# Minibinder design review: a GAD-related domain-containing protein

The target is a GAD-related domain-containing protein from Eubacteriales.

Target sequence: MNTVALQDFQSYAKVNDNVINKFKNKISKTLLKIWQNYGLGTFMNGYIKVINPDDYQSIIDNTYFPYKDAVPIFVTAFGDIITLESGEYISIMYFRYGKCELMLKDFDFF

Starting binder sequence: SRREVLKKRQDKYGDDYNPDNADLHLEVIKKLAETEKDKEIPIAQFEFLLKQVKKAGKTELVKQVEEALKKLEAQ

In silico complex, binder last:
Amino acid sequence: MNTVALQDFQSYAKVNDNVINKFKNKISKTLLKIWQNYGLGTFMNGYIKVINPDDYQSIIDNTYFPYKDAVPIFVTAFGDIITLESGEYISIMYFRYGKCELMLKDFDFF
Amino acid sequence: SRREVLKKRQDKYGDDYNPDNADLHLEVIKKLAETEKDKEIPIAQFEFLLKQVKKAGKTELVKQVEEALKKLEAQ
């Protein structure tokens, strides 16, 4: 895991064992390590926040977003929700634009 | 300074804002603010959203965003 993007991580909470156990088979190994080594918090100068999926799941469920397996994992400083689907596919939901896009290339450059 | 860069980027994209999901946008910013140590970030987001819902004529959302801003600033 490349830790350069996490150099400025600012934690606000640990991910408790109940959340880890609930999601460990639904998220990537990389995110699980972030949860275990850093917790919930911000990085990339506050642009990205690692969040507890349970806090944002109802928002995802109340949108036009059709995927039952999508797990909200990050929120941007602009209120975009980043989801992980089937442990592999990363998408971003832009409430400010009313659309959802596959987020492959932009995330890899941070 | 970094917050100023993020604010400028978001203001640049304001003309493309779609107000149809502004209620859900408000809910995300409210949750983001609950755990944010730097209050200026969520304040900037509420101010941006306030501008957008005013432009769209969404009077009830204007009231809700103003209430959220006042609550955050009182903390």
């Amino acid at each position: 895991m490349n830790t350069v993007a996490l150099q400025d991580f600012q934690s606000y909470a640990k991910v408790n064992d109940n959340v880890i156990n609930k999601f460990k088979n639904k998220i990537s190994k990389t995110l699980l390590k972030i949860w275990q080594n850093y917790g919930l918090g911000t990085f990339m100068n506050g642009y990205i926040k690692v969040i507890n999926p349970d806090d944002y799941q109802s928002i995802i469920d109340n949108t036009y977003f059709p995927y039952k397996d999508a797990v909200p994992i990050f929120v941007t400083a602009f209120g975009d929700i980043i989801t992980l689907e089937s442990g592999e596919y990363i998408s971003i939901m832009y409430f400010r634009y009313g659309k959802c896009e596959l987020m492959l290339k932009d995330f890899d450059f941070f | 300074s970094r917050r100023e860069v993020l604010k400028k980027r978001q203001d640049k994209y304001g003309d493309d804002y779609n107000p149809d999901n502004a209620d859900l946008h408000l809910e995300v910013i409210k949750k983001l603010a609950e755990t944010e140590k730097d209050k200026e970030i969520p304040i900037a987001q509420f101010e941006f959203l306030l501008k957008q819902v005013k432009k769209a004529g969404k009077t009830e959302l204007v009231k809700q965003v103003e209430e959220a801003l006042k609550k955050l600033e009182a903390q």

All structures and outcomes here are model predictions, and none has been tested experimentally.

## Helix 1 and the following loop

The first variant makes the edit D16S in a binder loop, where Asp16 rests against the target's Tyr97. Honestly, the D16S mutant looks like a wash in predicted binding. Ser16 still touches Tyr97, which suggests that this contact needs no negative charge. The starting sequence remains the working design.

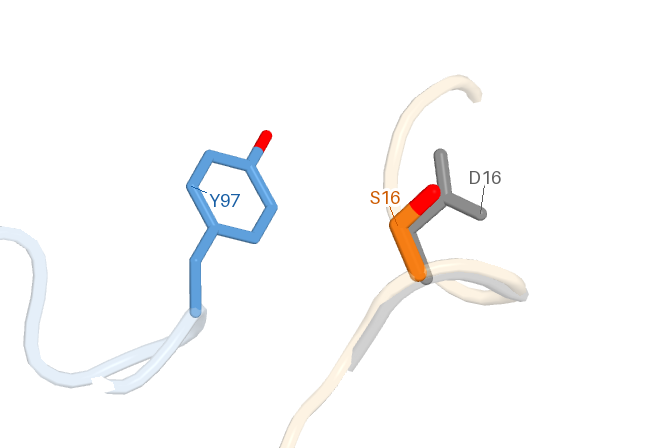
D16S beside the target's Tyr97, with the old side chain in gray, the new one in orange and target residues in blue. Throughout, dashed lines are the polar contacts of just the one model drawn; only those that persist from model to model count as bonds in the text.

L6F changes a helix 1 leucine that lies against the target's Tyr47 and Phe78. By the prediction, L6F probably leaves the binder holding the target about as tightly. Phe6 meets the target's Ala77 and Phe78, while binder Gln45 stops packing against them. The larger ring appears to redistribute contacts without a net gain, and Leu6 stays.

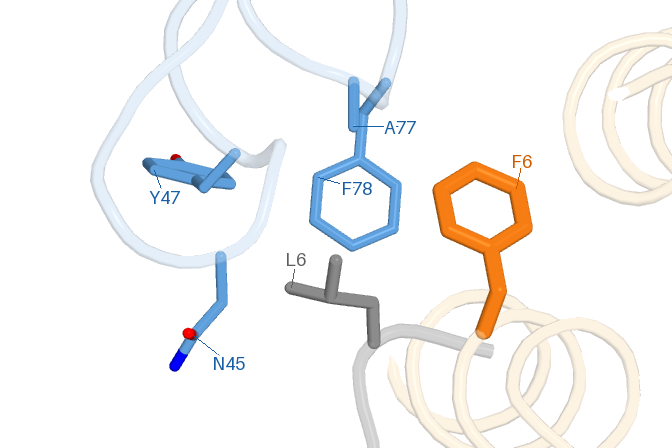
L6F with the target's Asn45, Tyr47, Ala77 and Phe78.

## Helix 2 and the loop beyond it

E36W replaces a loop glutamate that forms a salt bridge with the target's Lys49. E36W makes predicted binding weaker. Trp36 lies against the target's Thr42, Gly46 and Lys49, but the salt bridge is gone, as is the hydrogen bond from binder Leu32's backbone to Lys49. The added packing probably fails to compensate the lysine for its lost polar partners. Glu36 stays.

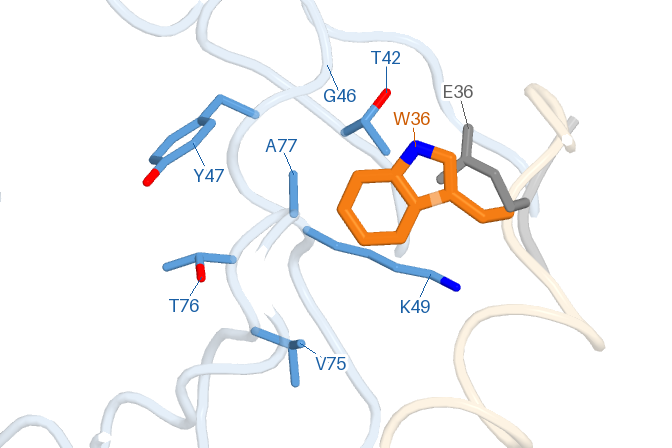
E36W among target residues including Thr42, Gly46 and Lys49.

V28A shortens a helix 2 valine nestled among the target's Ile59, Gly79, Ile81 and Phe95. The V28A variant's computed affinity for the target decreases. Ala28 reaches only Phe95, and binder Leu24 loses touch with that same ring. Alanine likely leaves this hydrophobic patch underfilled, so the edit is dropped.

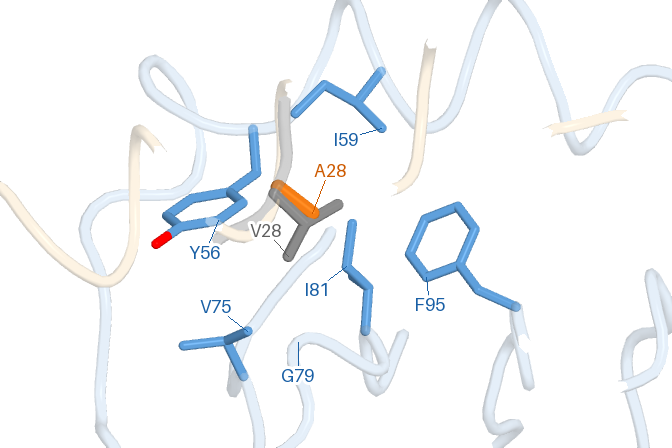
V28A among target residues including Ile59, Gly79, Ile81 and Phe95.

T35E alters the end of helix 2, where Thr35 touches the target's Tyr12 and hydrogen-bonds to its Lys49. With T35E, the modelled association with the target seems to deteriorate sharply. The variant cannot be placed reliably on the target, so its contacts offer no explanation. One possibility is that a long, charged side chain does not fit where a compact hydroxyl group does, even beside a lysine. Thr35 stays.

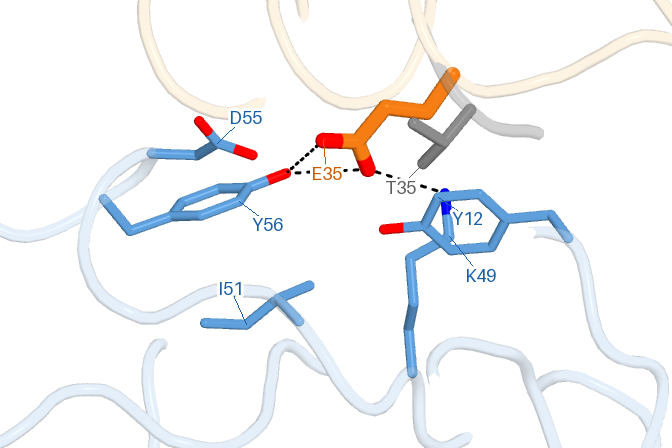
T35E with target residues including Tyr12, Lys49, Asp55 and Tyr56.

L32E changes a helix 2 leucine that touches the target's Ala77 and hydrogen-bonds through its backbone to the target's Lys49 and Tyr56. Model output for L32E: impaired binding to the target. Glu32 keeps the Lys49 bond and meets the target's Val75, but loses Tyr56 and Ala77. A carboxylate is probably costly to remove from water in these largely nonpolar surroundings. Leu32 stays.

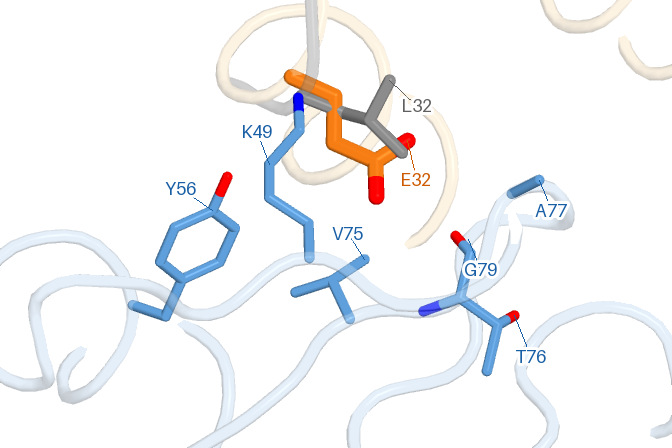
L32E with target residues including Lys49, Tyr56, Val75 and Ala77.

K37R edits a loop lysine that hydrogen-bonds to the backbone of the target's Ser11 and leans on its Tyr12. The K37R mutant looks like a wash in the prediction. Arg37 keeps the Ser11 bond and gives up Tyr12, suggesting that touching the ring from here adds little. The working design is unchanged.

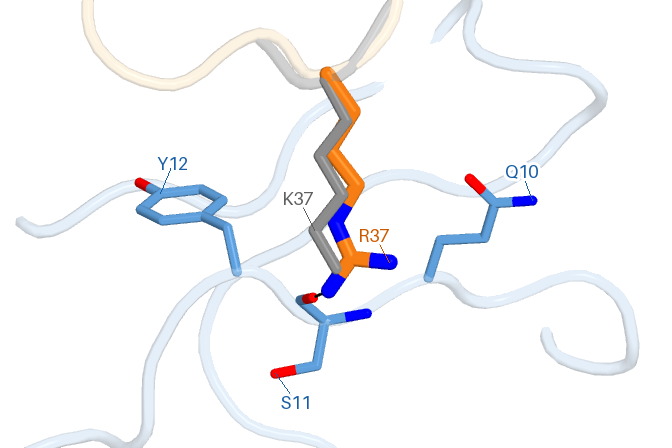
K37R beside the target's Gln10, Ser11 and Tyr12.

## Helix 1 and the loops flanking helix 2

Y13T replaces a helix 1 tyrosine that sits against the target's Tyr97. In the model, Y13T probably leaves the binder gripping the target more tightly. Thr13 still touches Tyr97, while binder Lys37 and Gln45 lose their hydrogen bonds to the target's backbone. These contacts do not explain the gain, though a smaller side chain may be easier to accommodate here. Y13T joins the working design.

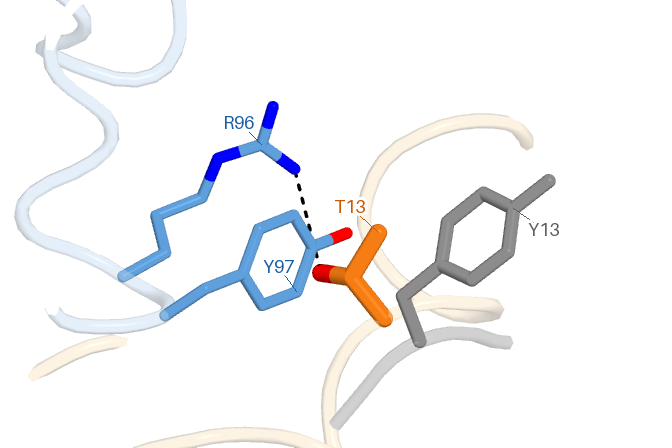
Y13T beside the target's Arg96 and Tyr97.

Y17W enlarges a binder loop residue that lies along the target's Arg96. The edit makes computed binding weaker. Trp17 still contacts Arg96, and binder Leu32 and Lys37 even gain contacts, so the cause is unclear. The bulkier indole may fit less comfortably beside the arginine. Tyr17 stays.

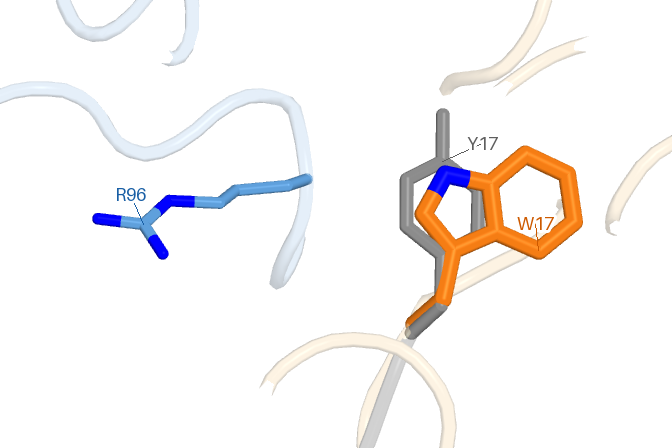
Y17W beside the target's Arg96.

K37L changes the loop lysine that, in the working design, only grazes the target's Ser11. The K37L variant's predicted affinity is roughly maintained. Leu37 settles against the target's Tyr12, while binder Ile41 and Gln45 pick up contacts with the target's Ala77. These additions apparently count for little, and the edit is not carried forward.

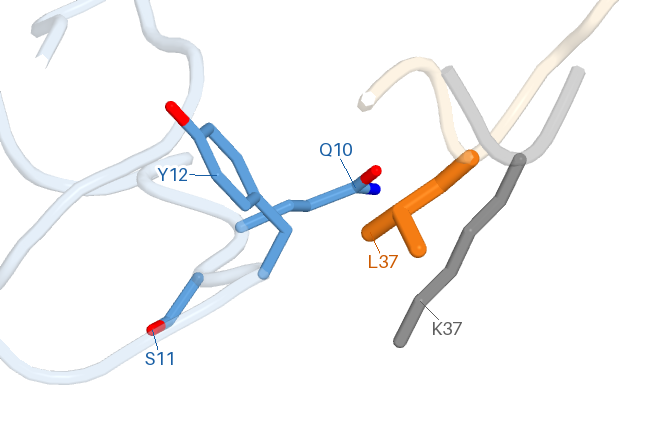
K37L beside the target's Gln10, Ser11 and Tyr12.

K37S puts a small polar residue in place of the same lysine near the target's Ser11. With K37S, the modelled association seems to hold. Ser37 makes no lasting contact with the target, which suggests that this position contributes little directly. Lys37 stays.

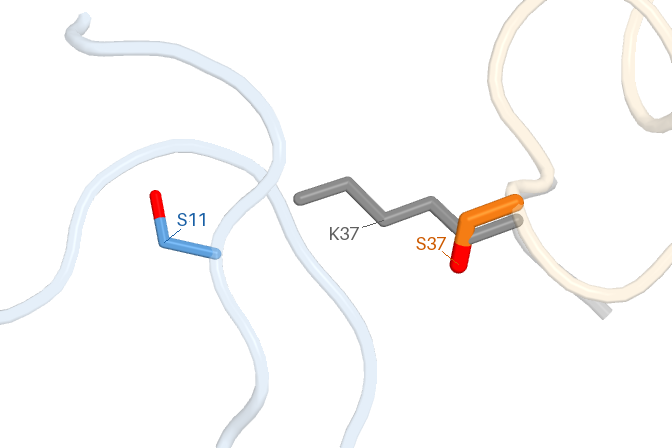
K37S near the target's Ser11.

## The N-terminal helix

R2Q removes the charge from Arg2, which touches the target's Asn45 at the start of binder helix 1. Model output for R2Q: essentially unaltered binding. Gln2 touches Asn45 too, so in this arrangement the contact seems not to depend on charge. The working design keeps Arg2.

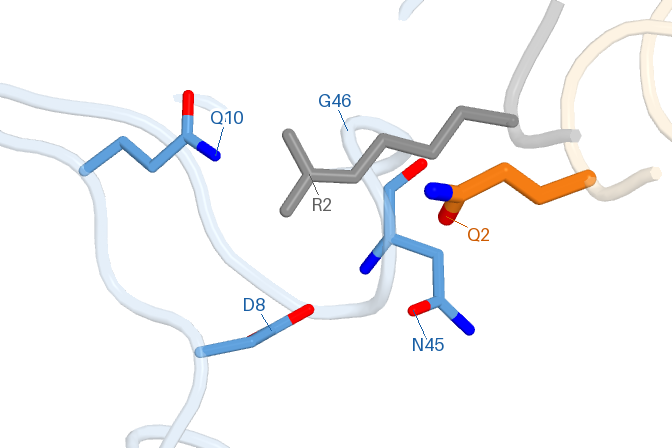
R2Q with the target's Asp8, Gln10, Asn45 and Gly46.

R9E reverses the charge of a helix 1 residue lying against the target's Tyr47 and Phe78. Honestly, the R9E mutant looks like a large improvement in predicted binding. Glu9 keeps those aromatic neighbors and engages the target's Arg96 through packing, a salt bridge and a hydrogen bond from the binder backbone. Offering that arginine an opposite charge is the likely reason for the gain.

The binder's N-terminus also engages differently: Ser1's backbone hydrogen-bonds to the target's Asn45, and Arg2 reaches the target's Thr42 and bonds to its Gly46 backbone. Binder Glu36 loses its salt bridge and Gln45 loses some packing, apparently an affordable trade. The working design now carries Y13T and R9E.

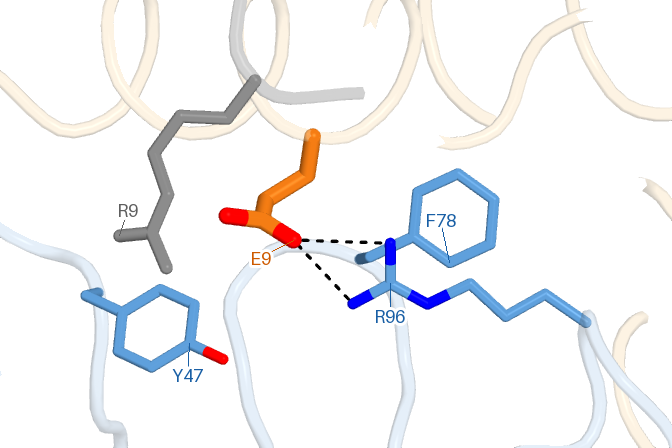
R9E with the target's Tyr47, Phe78 and Arg96.

R2K keeps the charge of Arg2, which now touches the target's Thr42, Gly46 and Ala77, bonds to the Gly46 backbone and sits near the target's like-charged Lys49. By the prediction, R2K probably leaves the binder attached far less tightly. Lys2 touches only the target's Asn45. Binder Ser1 and Val5 lose their contacts with that residue, and Glu9 leaves the target's Tyr47. Arginine's broad guanidinium group seems to anchor the arrangement that comes with R9E, which would explain why R2Q is tolerated before that edit. Arg2 stays.

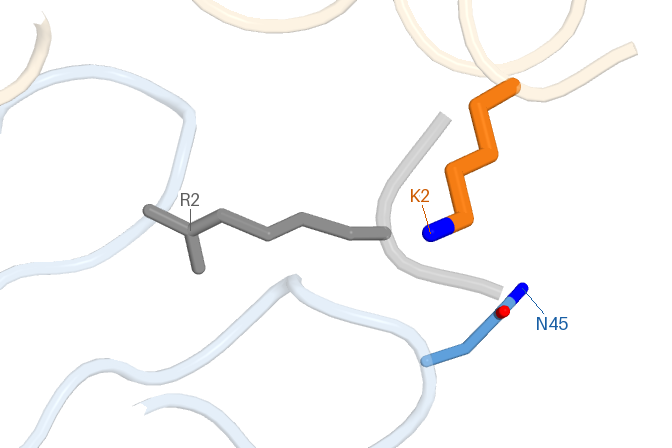
R2K near the target's Asn45, with the old binder laid onto the new pose.

## Helix 2, the next loop and helix 4

L32A trims the helix 2 leucine, which now rests on the target's Lys49 and Val75 and bonds through its backbone to the target's Lys49 and Tyr56. L32A makes modelled binding weaker. Ala32 retains the backbone bonds but loses the packing, and binder Ser1 and Arg2 lose their hydrogen bonds to the target. Together with L32E, this suggests that the position needs nonpolar bulk. Leu32 stays.

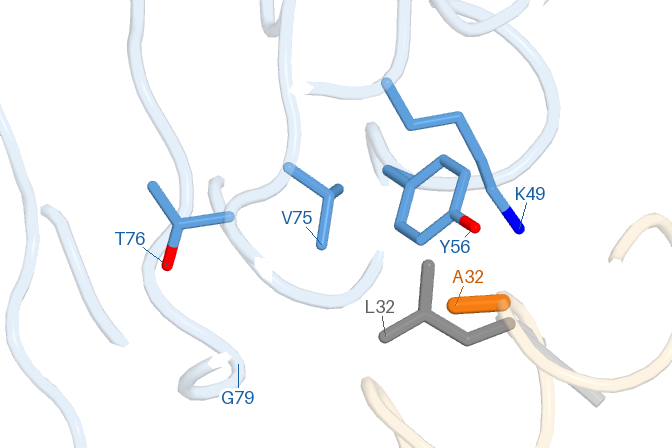
L32A with target residues including Lys49, Tyr56 and Val75.

K37L returns, this time alongside R9E, with Lys37 still just brushing the target's Ser11. The variant's predicted affinity decreases. Leu37 only skims the target's Gln10, Ser11 and Tyr12, and although some contacts appear elsewhere, binder Ser1 and Arg2 lose those gained with R9E. The earlier K37L variant has no such anchor to lose, which may account for the different outcomes. The edit is dropped.

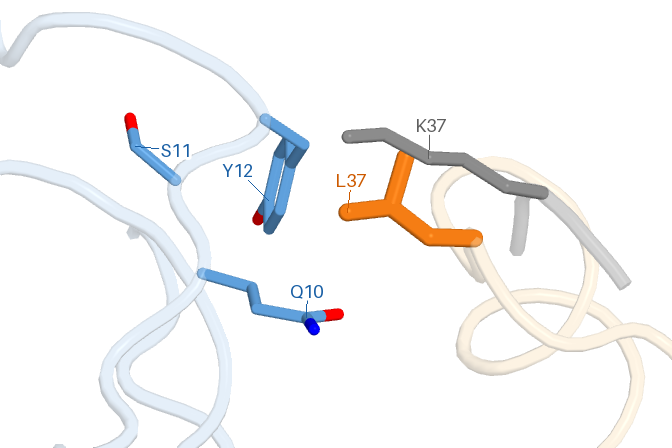
K37L with the target's Gln10, Ser11 and Tyr12.

A68E adds a charge in helix 4, where Ala68 has no consistent contact with the target. With A68E, the computed association seems to deteriorate. Glu68 also stays clear of the target, yet the same Ser1 and Arg2 contacts disappear. No direct contact explains this, though the N-terminal arrangement may be easily disturbed. Ala68 stays.

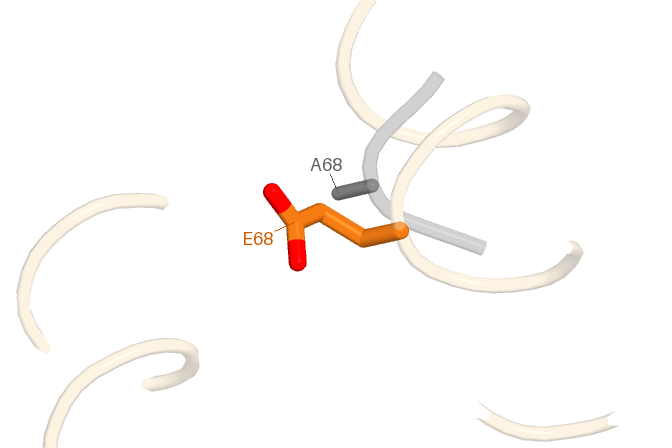
A68E, with no target residue close enough to be drawn.

## The whole interface

The best design overall carries R9E and Y13T. It is predicted to bind far better than the starting design, and its interface is modelled with confidence.

Final binder sequence: SRREVLKKEQDKTGDDYNPDNADLHLEVIKKLAETEKDKEIPIAQFEFLLKQVKKAGKTELVKQVEEALKKLEAQ

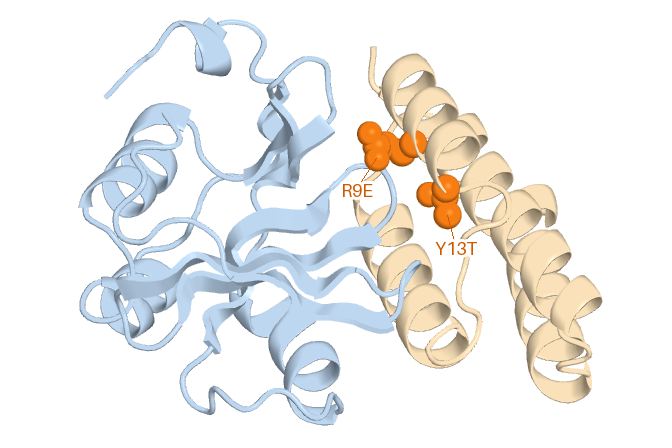
The final complex, with the target in pale blue, the binder in pale orange and the R9E and Y13T side chains as orange spheres.

The predictions favor a binder that complements the target's Arg96 and covers its Phe78. Glutamate at binder position 9 supplies the opposite charge, threonine does better than tyrosine at 13, and tyrosine does better than tryptophan at 17. In the final model, each touches both Arg96 and Phe78, and Thr13 also hydrogen-bonds to Arg96. Binder Asn18 and His25 bond to the target's backbone nearby, though no variant tests them. With Glu9 present, position 2 is best left as arginine, reaching the target's Gly46 backbone.

On helix 2, the predictions favor nonpolar side chains larger than alanine: Val28 against the target's Ile59, Ile81 and Phe95, and Leu32 against its Lys49 and Val75. They also favor the compact, polar Thr35 beside the target's Tyr12 and Lys49.

They disfavor glutamate at binder positions 32, 35 and 68, tryptophan at 17 and 36, and lysine at 2. The edits tried at 6, 16 and 37 bring no gain. Tolerance can change with the rest of the binder, so an edit that looks neutral in one working design needs checking again in the next.